The target is a viral C-type lysozyme inhibitor domain-containing protein.

Target sequence: MKYLLIIATLFSTQAMATDMVCSADGFQTVFKVDGNTLIDTNEHVVAEEISTGKFMAQDQFGEVVYTIHGNKIVMQFSGVIKEYNCK

Starting antibody Fv, with heavy (H:) and light (L:) chains each numbered sequentially: VH: DVQLVESGGGLVQPGGSRKLSCAASGFTFSDYAMHWVRQAPEMGLEWVAYISQSGLQIYYGDTVKGRFTISRDNPKNTLFLQMTSLRSEDTAMYYCARMRLGFFRDSSSGEYWGQGTSVTVSS VL: NIMLTQSPSSLAVSAGERVTMSCKSTQSLLGGRRSRIYLAWYQQKPGQSPKLLIYWASTRASGVPDRFTGSGSGTDFTLTINSVQPEDLAVYYCHQSVKGLTFGGGTKLEIK

This is the structural model for those sequences.
């Protein structure tokens, strides 16, 4: 139980809320990433984290998966991949 | 007042193509997912296609997948259905609709349908 | 795929009578983050487009008269019209939005 481990645990236990301004195919949205939740604020999609940086939502059409890769968000649905570029 | 007005129907030969339009007014079109639903003469309702607010998420009914393309022009408040390889069983009234969706896409906003445009596929 | 079976296919009643009609699904329609029942009822009057009557199995849409009552859960659902009016002449469709989007075959209501 070192002070460094306690400090690192305190900083790593709460994901910080971030707004990511992203675009794909000329469409712009804001993703709100807050703890274990990713929200596409324009599509009204609420996805829960299933692994680090990977968020899933389930609806009547199946799963929508969002994966954060640096300044990109990769969206997968129904066998299709769309890529957002984020600022 | 919310209005949805379909156009572009008519008579077409089997194997032909047709593009339907739906003009939207009275609401912020880009805030809503949109649908096409059809009804064959003297028959029930069949969901045809869905397009998300951005146009990035698109789903088709099994009977039209691969032949129909849904699209939208948000600056022009217009929804489209491009139909190709038309068959006699595609003969129907085609409605555009702002439907109430389930799950996370659910909304307290009302549901609205256009009056429909008729497509007849006949030789 | 979820199939919806409506019964009866048609019926005729006198104005003022009580009507019930059934919708049965092949799977539970419970779903979503809020554990709601994604069963809706639509009314289609002759020559008109469909109109949403009931959503979440039992919630009336805005402007729908309280004589229309939706009930049921799981896979068995009922639309009830208390004291049917002449303007209720229509085909009634159930609809599910849990897995894909599907409509029942409809129940045609006629007024004698």
């Amino acid at each position: 139980m070192k002070y460094l481990l306690i400090i690192a645990t305190l900083f790593s236990t709460q994901a910080m809320a971030t707004d990511m301004v992203c675009s794909a195919d000329g469409f712009q949205t804001v993703f709100k990433v807050d703890g274990n939740t990713l929200i596409d604020t324009n599509e009204h999609v609420v996805a829960e984290e299933i692994s680090t940086g990977k968020f899933m939502a389930q609806d009547q059409f199946g799963e929508v998966v969002y994966t954060i890769h640096g300044n990109k968000i990769v969206m997968q649905f129904s066998g299709v991949i769309k890529e957002y570029n984020c600022k | 007042d919310v209005q949805l007005v379909e156009s572009g129907g008519g008579l077409v030969q089997p194997g032909g193509s047709r593009k339907l339009s739906c003009a939207a007014s009275g609401f912020t079109f880009s805030d809503y997912a949109m649908h096409w639903v059809r009804q064959a003469p003297e028959m029930g309702l069949e969901w045809v296609a869905y397009i998300s607010q951005s146009g990035l998420q698109i789903y088709y009914g099994d009977t039209v997948k691969g032949r129909f393309t849904i699209s939208r022009d948000n600056p022009k408040n217009t929804l489209f259905l491009q139909m190709t390889s038309l068959r006699s069983e595609d003969t129907a009234m085609y409605y555009c609709a702002r439907m109430r969706l389930g799950f996370f896409r659910d909304s307290s906003s009302g549901e609205y349908w256009g009056q429909g445009t008729s497509v007849t596929v006949s030789s | 795929n979820i199939m919806l079976t409506q019964s009866p296919s048609s019926l005729a009643v006198s104005a003022g009578e009580r009507v019930t009609m059934s919708c049965k699904s092949t799977q539970s329609l419970l779903g979503g983050r809020r554990s709601r029942i994604y069963l809706a009822w639509y009314q289609q009057k002759p020559g008109q487009s469909p109109k949403l009557l009931i959503y979440w199995a039992s919630t009336r849409a805005s402007g729908v008269p309280d004589r229309f009552t939706g009930s049921g859960s799981g896979t068995d659902f009922t639309l009830t019209i208390n004291s049917v009016q002449p303007e209720d002449l229509a085909v009634y469709y159930c609809h599910q939005s849990v897995k894909g989007l599907t409509f029942g075959g409809g129940t045609k209501l006629e007024i004698k």

All structures and binding effects described here are computed, and none has been measured in a laboratory.

The first variant, L:Val98Ala + L:Gly100Tyr, is predicted to strengthen binding. Both changes lie in CDR-L3. L:Gly100 makes a backbone-to-backbone hydrogen bond with the target's Gln60 (target residues carry no prefix). Tyrosine keeps that bond and adds a ring against Phe61, while position 98 stays peripheral and H:Leu56 gains contact with Met75. The aromatic packing is the likeliest benefit, although the changes are not tested separately. This variant becomes the baseline, the design on which further changes are made and judged.

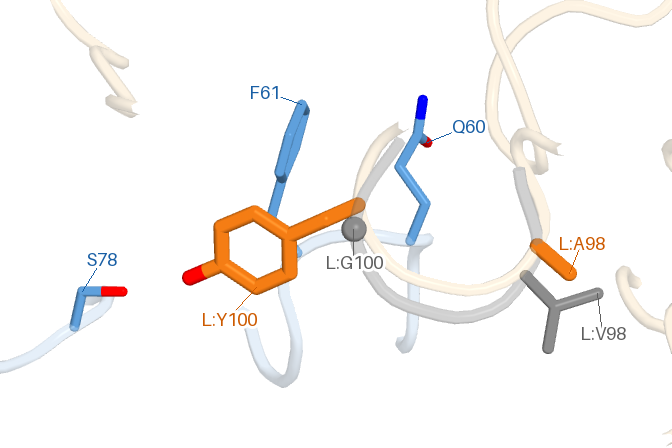
L:Gly100Tyr + L:Val98Ala beside Gln60, Phe61 and Ser78, with old side chains gray, new ones orange and target residues blue. Throughout, dashed lines are the polar contacts of just the one model drawn; the text counts only contacts that most of the models share.

With H:Tyr59Arg + L:Tyr100Thr, the modelled interface deteriorates. In CDR-H2, arginine preserves the contacts of H:Tyr59 with Phe61 and Phe77 and adds a hydrogen bond to the Phe61 backbone. L:Thr100 keeps the bond to Gln60 but no longer rests against Phe61, and H:Leu56 loses Met75. New hydrogen bonds, including one from H:Gln53 to Asn42, apparently do not repay the lost packing.

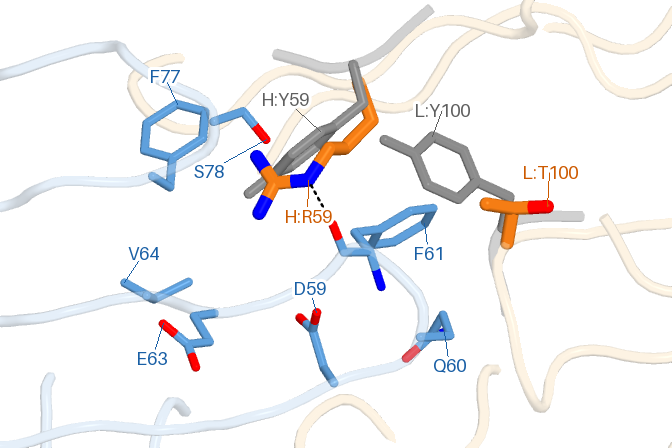
H:Tyr59Arg + L:Tyr100Thr with target residues including Gln60, Phe61 and Phe77.

H:Gly55Thr + H:Leu56Ser comes out far behind in the prediction. In the baseline, H:Leu56 of CDR-H2 lies against Ala24, Asp25, Met75 and Tyr84. Serine trades these for a hydrogen bond to Glu43 and contact with Lys82, and H:Gln57 also loses Met75. Although H:Thr55 reaches Phe27, a small polar residue at 56 probably covers this largely nonpolar patch poorly.

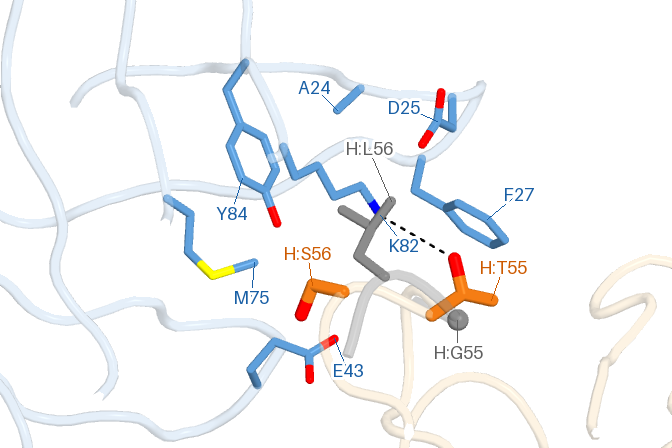
H:Leu56Ser + H:Gly55Thr amid Ala24, Asp25, Phe27, Glu43, Met75, Lys82 and Tyr84.

H:Leu56His + H:Ile58Thr is predicted to weaken binding. Histidine retains Ala24 and Tyr84, hydrogen-bonds to the latter, and exchanges Asp25 and Met75 for Phe27 and Lys82. Position 58 only grazes Phe77 either way. A flat, polar ring may suit the patch less well than an aliphatic side chain, though the threonine could contribute.

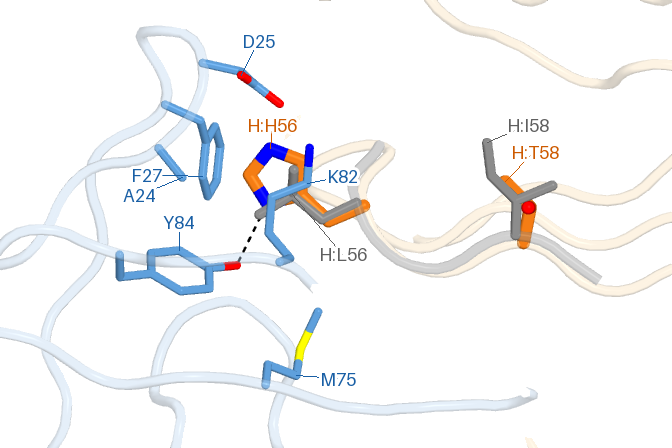
H:Leu56His + H:Ile58Thr near Ala24, Phe27, Met75, Lys82 and Tyr84.

The pair H:Ser54Asn + L:Tyr100Ala is predicted to be severely damaging. The variant cannot be placed reliably on the target, so only the old contacts offer clues. H:Ser54, in CDR-H2, touches Phe27 and hydrogen-bonds to Glu43 through both backbone and side chain, a geometry asparagine might disturb. Alanine, meanwhile, removes the light-chain ring that meets Phe61.

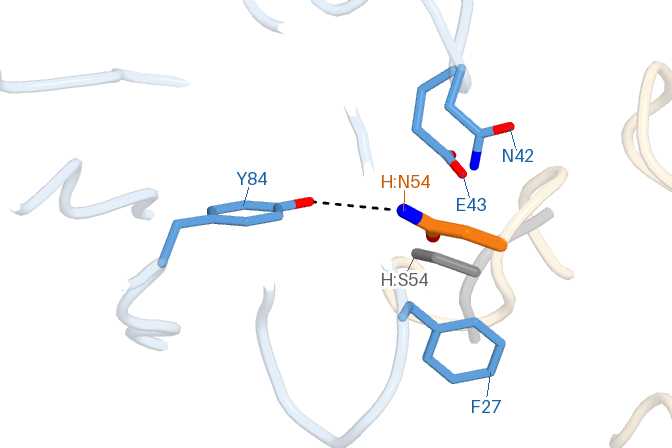
H:Ser54Asn with Phe27, Asn42, Glu43 and Tyr84.

H:Ser54Thr + H:Phe104Met comes out behind in the prediction. Threonine preserves the serine's interactions and adds packing against Asn42 and Glu43. In CDR-H3, however, H:Phe104 covers Val45, Ala57 and Asp59, whereas methionine merely brushes Gln58. Losing the broad aromatic face is the more plausible cost.

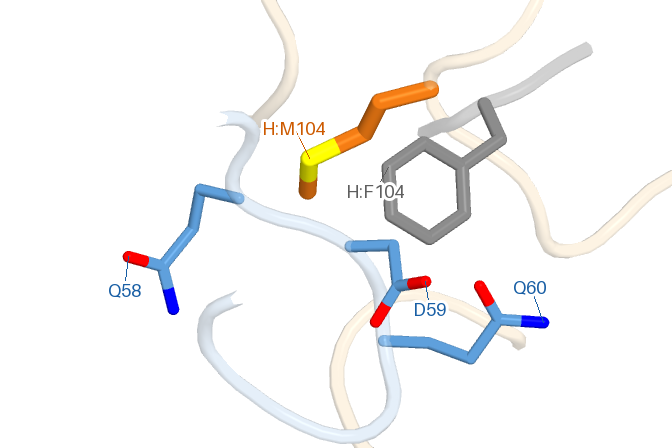
H:Phe104Met near Gln58, Asp59 and Gln60, with the old binder laid onto the new pose.

H:Tyr59Glu + H:Phe103Val is predicted to weaken binding greatly, and no dependable arrangement of the complex emerges. The baseline has H:Tyr59 against Phe61 and Phe77, and H:Phe103 of CDR-H3 against Asp59 and Gln60. Both rings are removed, and glutamate would bring a negative charge to an aromatic patch on an already acidic surface, which may be the larger problem.

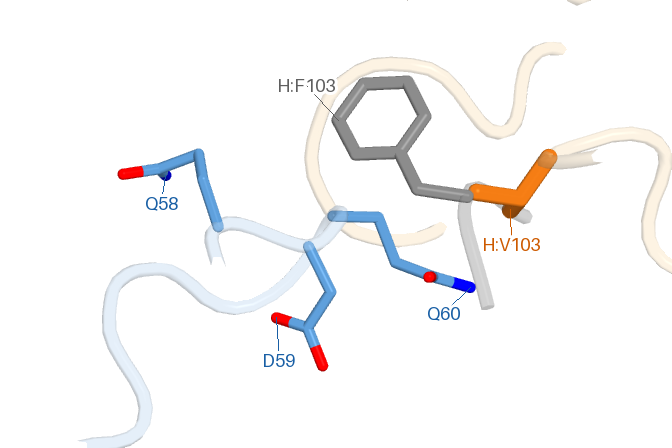
H:Phe103Val near Gln58, Asp59 and Gln60, with the variant laid onto the baseline pose.

For H:Phe103Tyr + L:Leu101Phe, the modelled interface deteriorates sharply, leaving the antibody's position uncertain. The heavy-chain change adds only a hydroxyl to the ring beside Asp59 and Gln60. The CDR-L3 change enlarges a leucine that sits against Phe61. Since H:Trp47, H:Tyr50 and other binder residues also gather around Phe61, crowding is a reasonable guess.

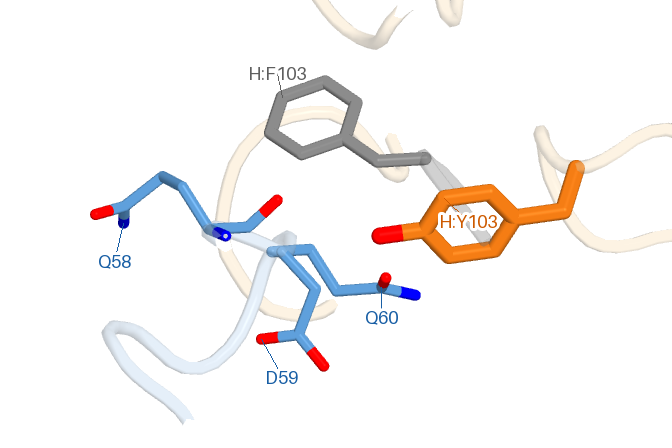
H:Phe103Tyr superimposed on the baseline pose, beside Gln58, Asp59 and Gln60.

H:Leu101Lys + L:Leu101Phe falls far behind in the prediction, again without a trustworthy placement. These are different leucines: the one in CDR-H3 only skims Gln60, while the one in CDR-L3 contacts Phe61. The recurrence of L:Leu101Phe strengthens the suspicion that a ring fits badly there, but the new lysine could also unsettle CDR-H3.

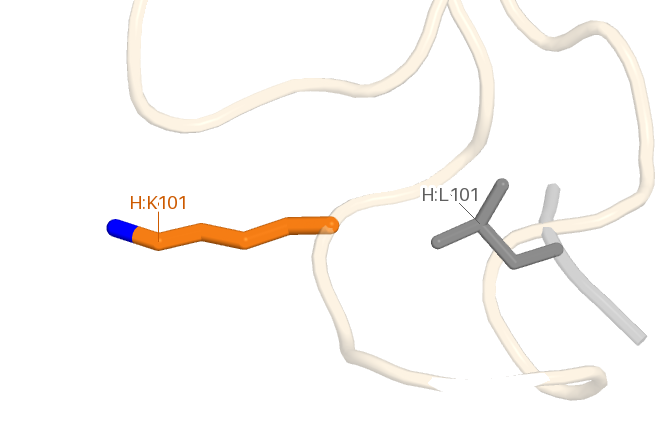
H:Leu101Lys laid onto the baseline pose, with no target residue close enough to draw.

L:Ala98Ser + L:Tyr100Arg is predicted to be highly damaging. Position 98 remains in marginal contact with Gln60. Arginine maintains the backbone bond to Gln60 but gives up the packing on Phe61, and the antibody shifts on the target. Glycine, threonine, arginine and tyrosine all make that bond, so tyrosine's apparent advantage probably lies in its ring.

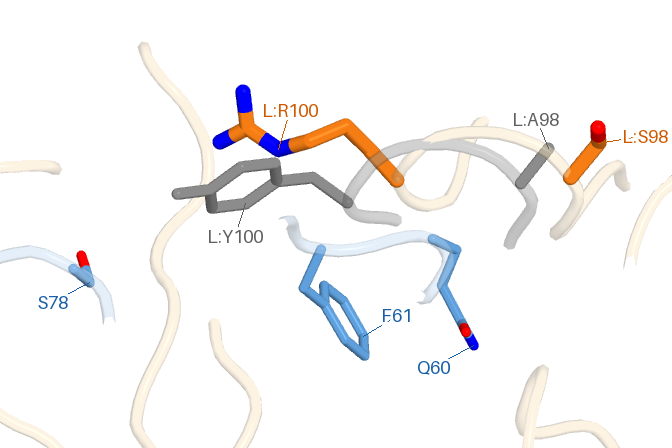
L:Tyr100Arg + L:Ala98Ser beside Gln60, Phe61 and Ser78.

Combining H:Phe103Leu + L:Tyr100Asp is predicted to weaken binding substantially. The resulting complex is too uncertain for its contacts to be read. Leucine offers Asp59 and Gln60 a smaller surface than phenylalanine, and aspartate puts a charge in place of the ring against Phe61. The result fits the other replacements of L:Tyr100, although each has a companion change.

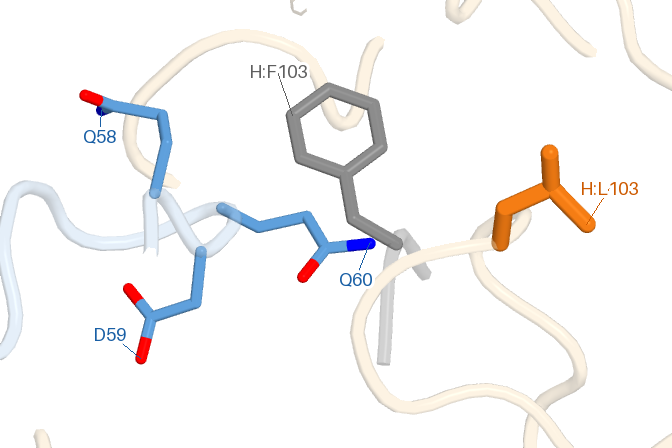
H:Phe103Leu with Gln58, Asp59 and Gln60.

H:Ser52Val + H:Leu56Glu comes out far behind in the prediction, with no well-defined binding mode. Valine lacks the hydroxyl through which H:Ser52, in CDR-H2, bonds to Glu43. Glutamate would set a carboxylate next to Asp25 and the nonpolar Met75, where leucine normally lies. Either the missing bond or the misplaced charge could account for the loss.

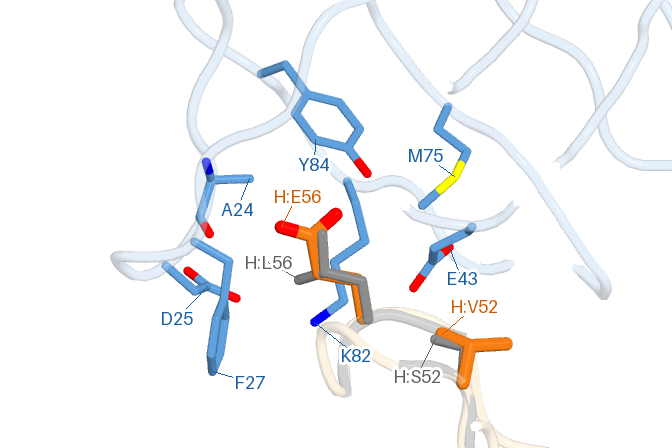
H:Leu56Glu + H:Ser52Val laid onto the baseline pose, near Ala24, Asp25, Glu43, Met75 and Tyr84.

With H:Phe104Arg + L:Ala98Tyr, the modelled interface deteriorates. Arginine still touches Asp59, without forming a salt bridge, but loses Val45 and Ala57. L:Tyr98 stays at the margin. H:Phe103 and L:Tyr100 gain hydrogen bonds to Gln60 and H:Arg105 reaches Phe61, while H:Leu56 loses Met75. As with methionine at 104, uncovering the small hydrophobic patch seems costly.

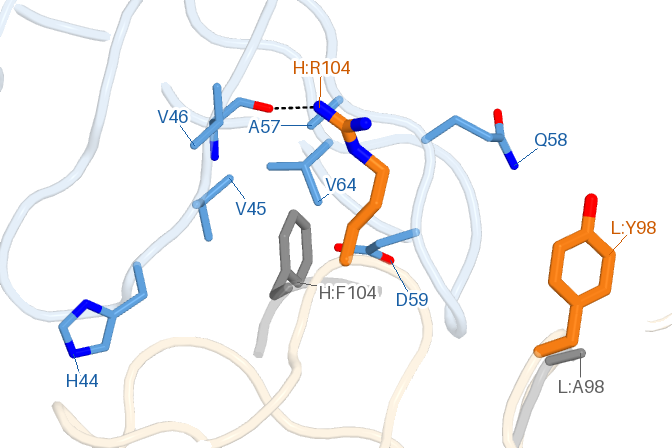
H:Phe104Arg + L:Ala98Tyr with target residues including His44, Val45, Ala57 and Asp59.

H:Tyr50Leu + H:Arg105Lys is predicted to be very damaging. H:Tyr50 of CDR-H2 lies against Phe61, whereas leucine meets Phe77 in a differently oriented complex. H:Arg105 of CDR-H3 has only a glancing contact with His44 in the baseline, and lysine finds no stable partner. Removing one of the rings around Phe61 may be what lets the antibody move.

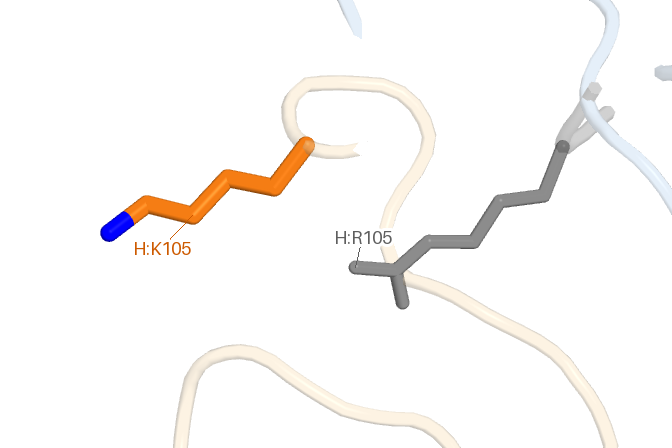
H:Arg105Lys with the old binder laid onto the new pose and no target residue close enough to draw.

H:Ser54Ile + H:Phe103Thr is predicted to be tolerated, finishing about level with the baseline, which is retained. Isoleucine loses the side-chain bond to Glu43 but keeps the backbone one, and contacts Phe27, Asn42 and Glu43. Threonine hardly reaches Gln60. Nearby contacts rearrange: H:Gln53 gains His44, H:Leu56 trades Asp25 and Tyr84 for Glu43, and H:Tyr59 trades Phe77 for a hydrogen bond to Ser78. Neither the hydroxyl at 54 nor the ring at 103 appears indispensable, which shifts suspicion toward their companion changes in earlier variants.

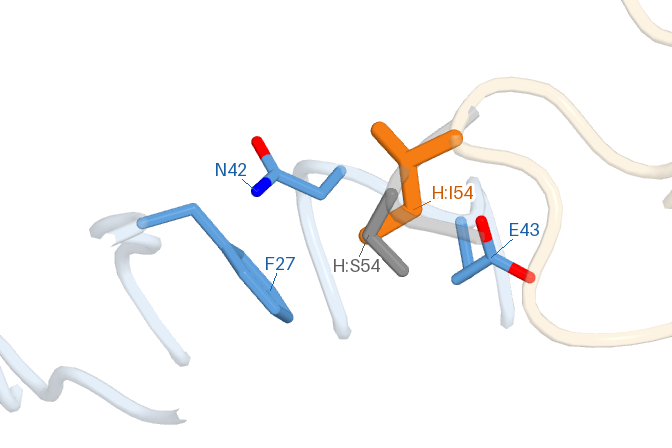
H:Ser54Ile beside Phe27, Asn42 and Glu43.

H:Leu56Val + H:Leu101Ile leaves predicted binding essentially unchanged and is not carried forward. Valine keeps Met75 and exchanges the leucine's other partners for Phe77 and Lys82, while H:Tyr59 loses Phe77. H:Ile101 is as peripheral to Gln60 as its predecessor. Unlike serine, histidine or glutamate, valine keeps position 56 hydrophobic, which may be what matters.

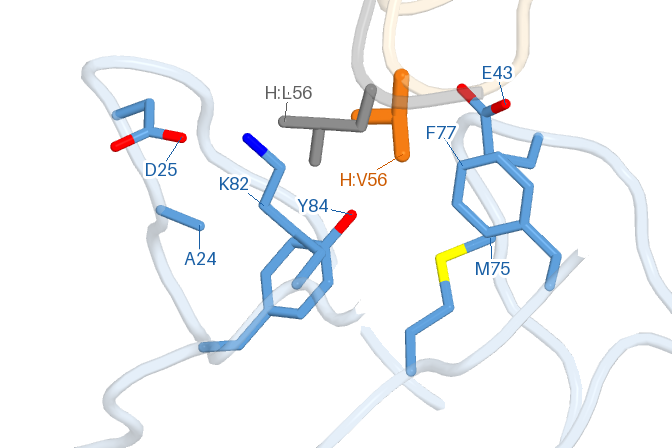
H:Leu56Val amid Ala24, Asp25, Met75, Phe77, Lys82 and Tyr84.

With H:Ser52Ala + H:Ser54Phe, the design comes out far behind in the prediction. Alanine cannot make the hydrogen bond that H:Ser52 donates to Glu43. Phenylalanine keeps the backbone bond to Glu43 and lies against Phe27 and Asn42, but it too gives up a side-chain bond to that glutamate. H:Gln53 gains a hydrogen bond to His44 and H:Tyr59 reaches Ser78, while H:Leu56 loses Met75. Since the variant with isoleucine at 54 is tolerated, the likelier cost is the missing hydroxyl at 52, or the loss of both hydroxyls at once, although the bulk of the ring may also matter.

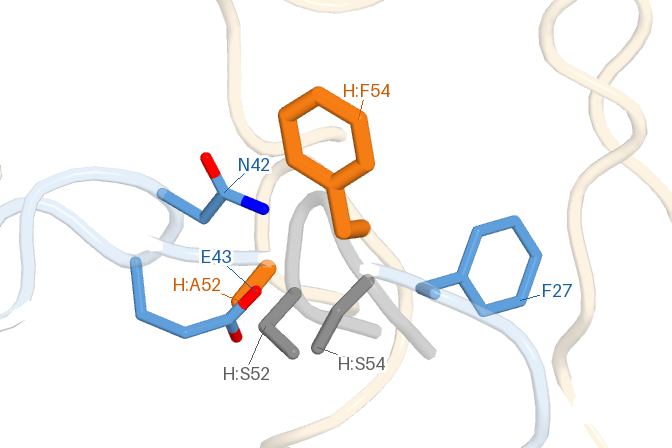
H:Ser54Phe + H:Ser52Ala beside Phe27, Asn42 and Glu43.

H:Gln57Arg + H:Ser107Glu is predicted to strengthen binding greatly. In the baseline, H:Gln57 of CDR-H2 hydrogen-bonds to Glu43 and lies along Met75 and Phe77. Arginine keeps that packing, extends it to Val64, and forms salt bridges with Glu43 and Asp59. Its hydrocarbon stem suits the nonpolar residues, and its charged tip complements the acids. H:Phe104 and H:Arg105 also gain packing against His44. Position 107 in CDR-H3 has no lasting target contact before or after, so arginine is the likely source of the gain, though an indirect effect of glutamate cannot be excluded. Both changes enter the baseline.

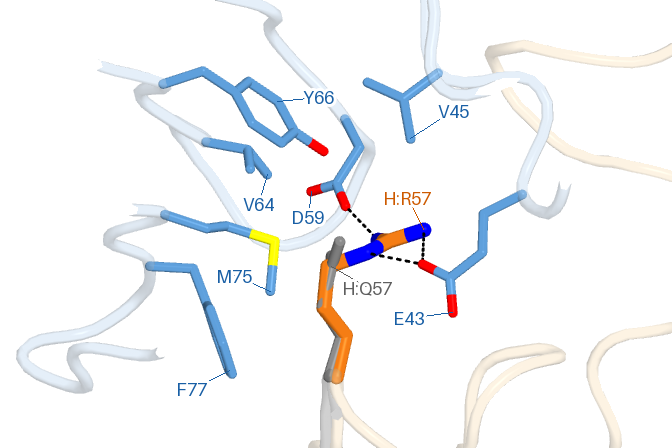
H:Gln57Arg with target residues including Glu43, Asp59, Val64, Met75 and Phe77.

This last baseline is the best design overall, carrying H:Gln57Arg + H:Ser107Glu + L:Val98Ala + L:Gly100Tyr. It comes out far ahead of the starting antibody in the prediction, and its interface is modelled with confidence.

Final design: VH: DVQLVESGGGLVQPGGSRKLSCAASGFTFSDYAMHWVRQAPEMGLEWVAYISQSGLRIYYGDTVKGRFTISRDNPKNTLFLQMTSLRSEDTAMYYCARMRLGFFRDESSGEYWGQGTSVTVSS VL: NIMLTQSPSSLAVSAGERVTMSCKSTQSLLGGRRSRIYLAWYQQKPGQSPKLLIYWASTRASGVPDRFTGSGSGTDFTLTINSVQPEDLAVYYCHQSAKYLTFGGGTKLEIK

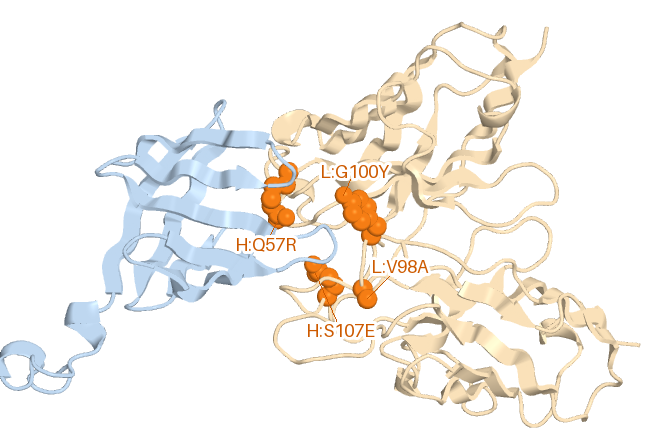
The whole final complex, with the target pale blue, the binder pale orange and the side chains that differ from the start as orange spheres.

Against this target, the predictions favor a binder that surrounds Phe61 with aromatic and aliphatic side chains. The framework residue H:Trp47 joins H:Tyr50, H:Tyr59, L:Tyr100 and L:Leu101 in that task, while the backbone of L:Tyr100 holds Gln60. They also favor hydrogen-bond donors and positive charge facing the target's acids. H:Ser52 and H:Ser54 bond to Glu43, H:Arg57 bridges Glu43 and Asp59 while lying along Val64, Met75 and Phe77, and L:Arg33 of CDR-L1, which is never varied, pairs with Glu48. Two further patches appear to need nonpolar cover: leucine or valine at H:56 against Met75, and a phenylalanine ring at H:104 over Val45 and Ala57. H:54 and H:103 allow some latitude, as isoleucine and threonine together are tolerated there.

The predictions disfavor variants that remove the rings at H:50, H:59, H:104 or L:100, enlarge L:Leu101 to phenylalanine, take the hydroxyl from H:52, or put a polar residue at H:56. Those with an acid at H:56, H:59 or L:100 fare especially badly. Because every variant pairs two changes, these preferences are inferences, but they point the same way: an extra hydrogen bond seldom repays lost packing, and the favored side chains keep the existing contacts while adding new ones.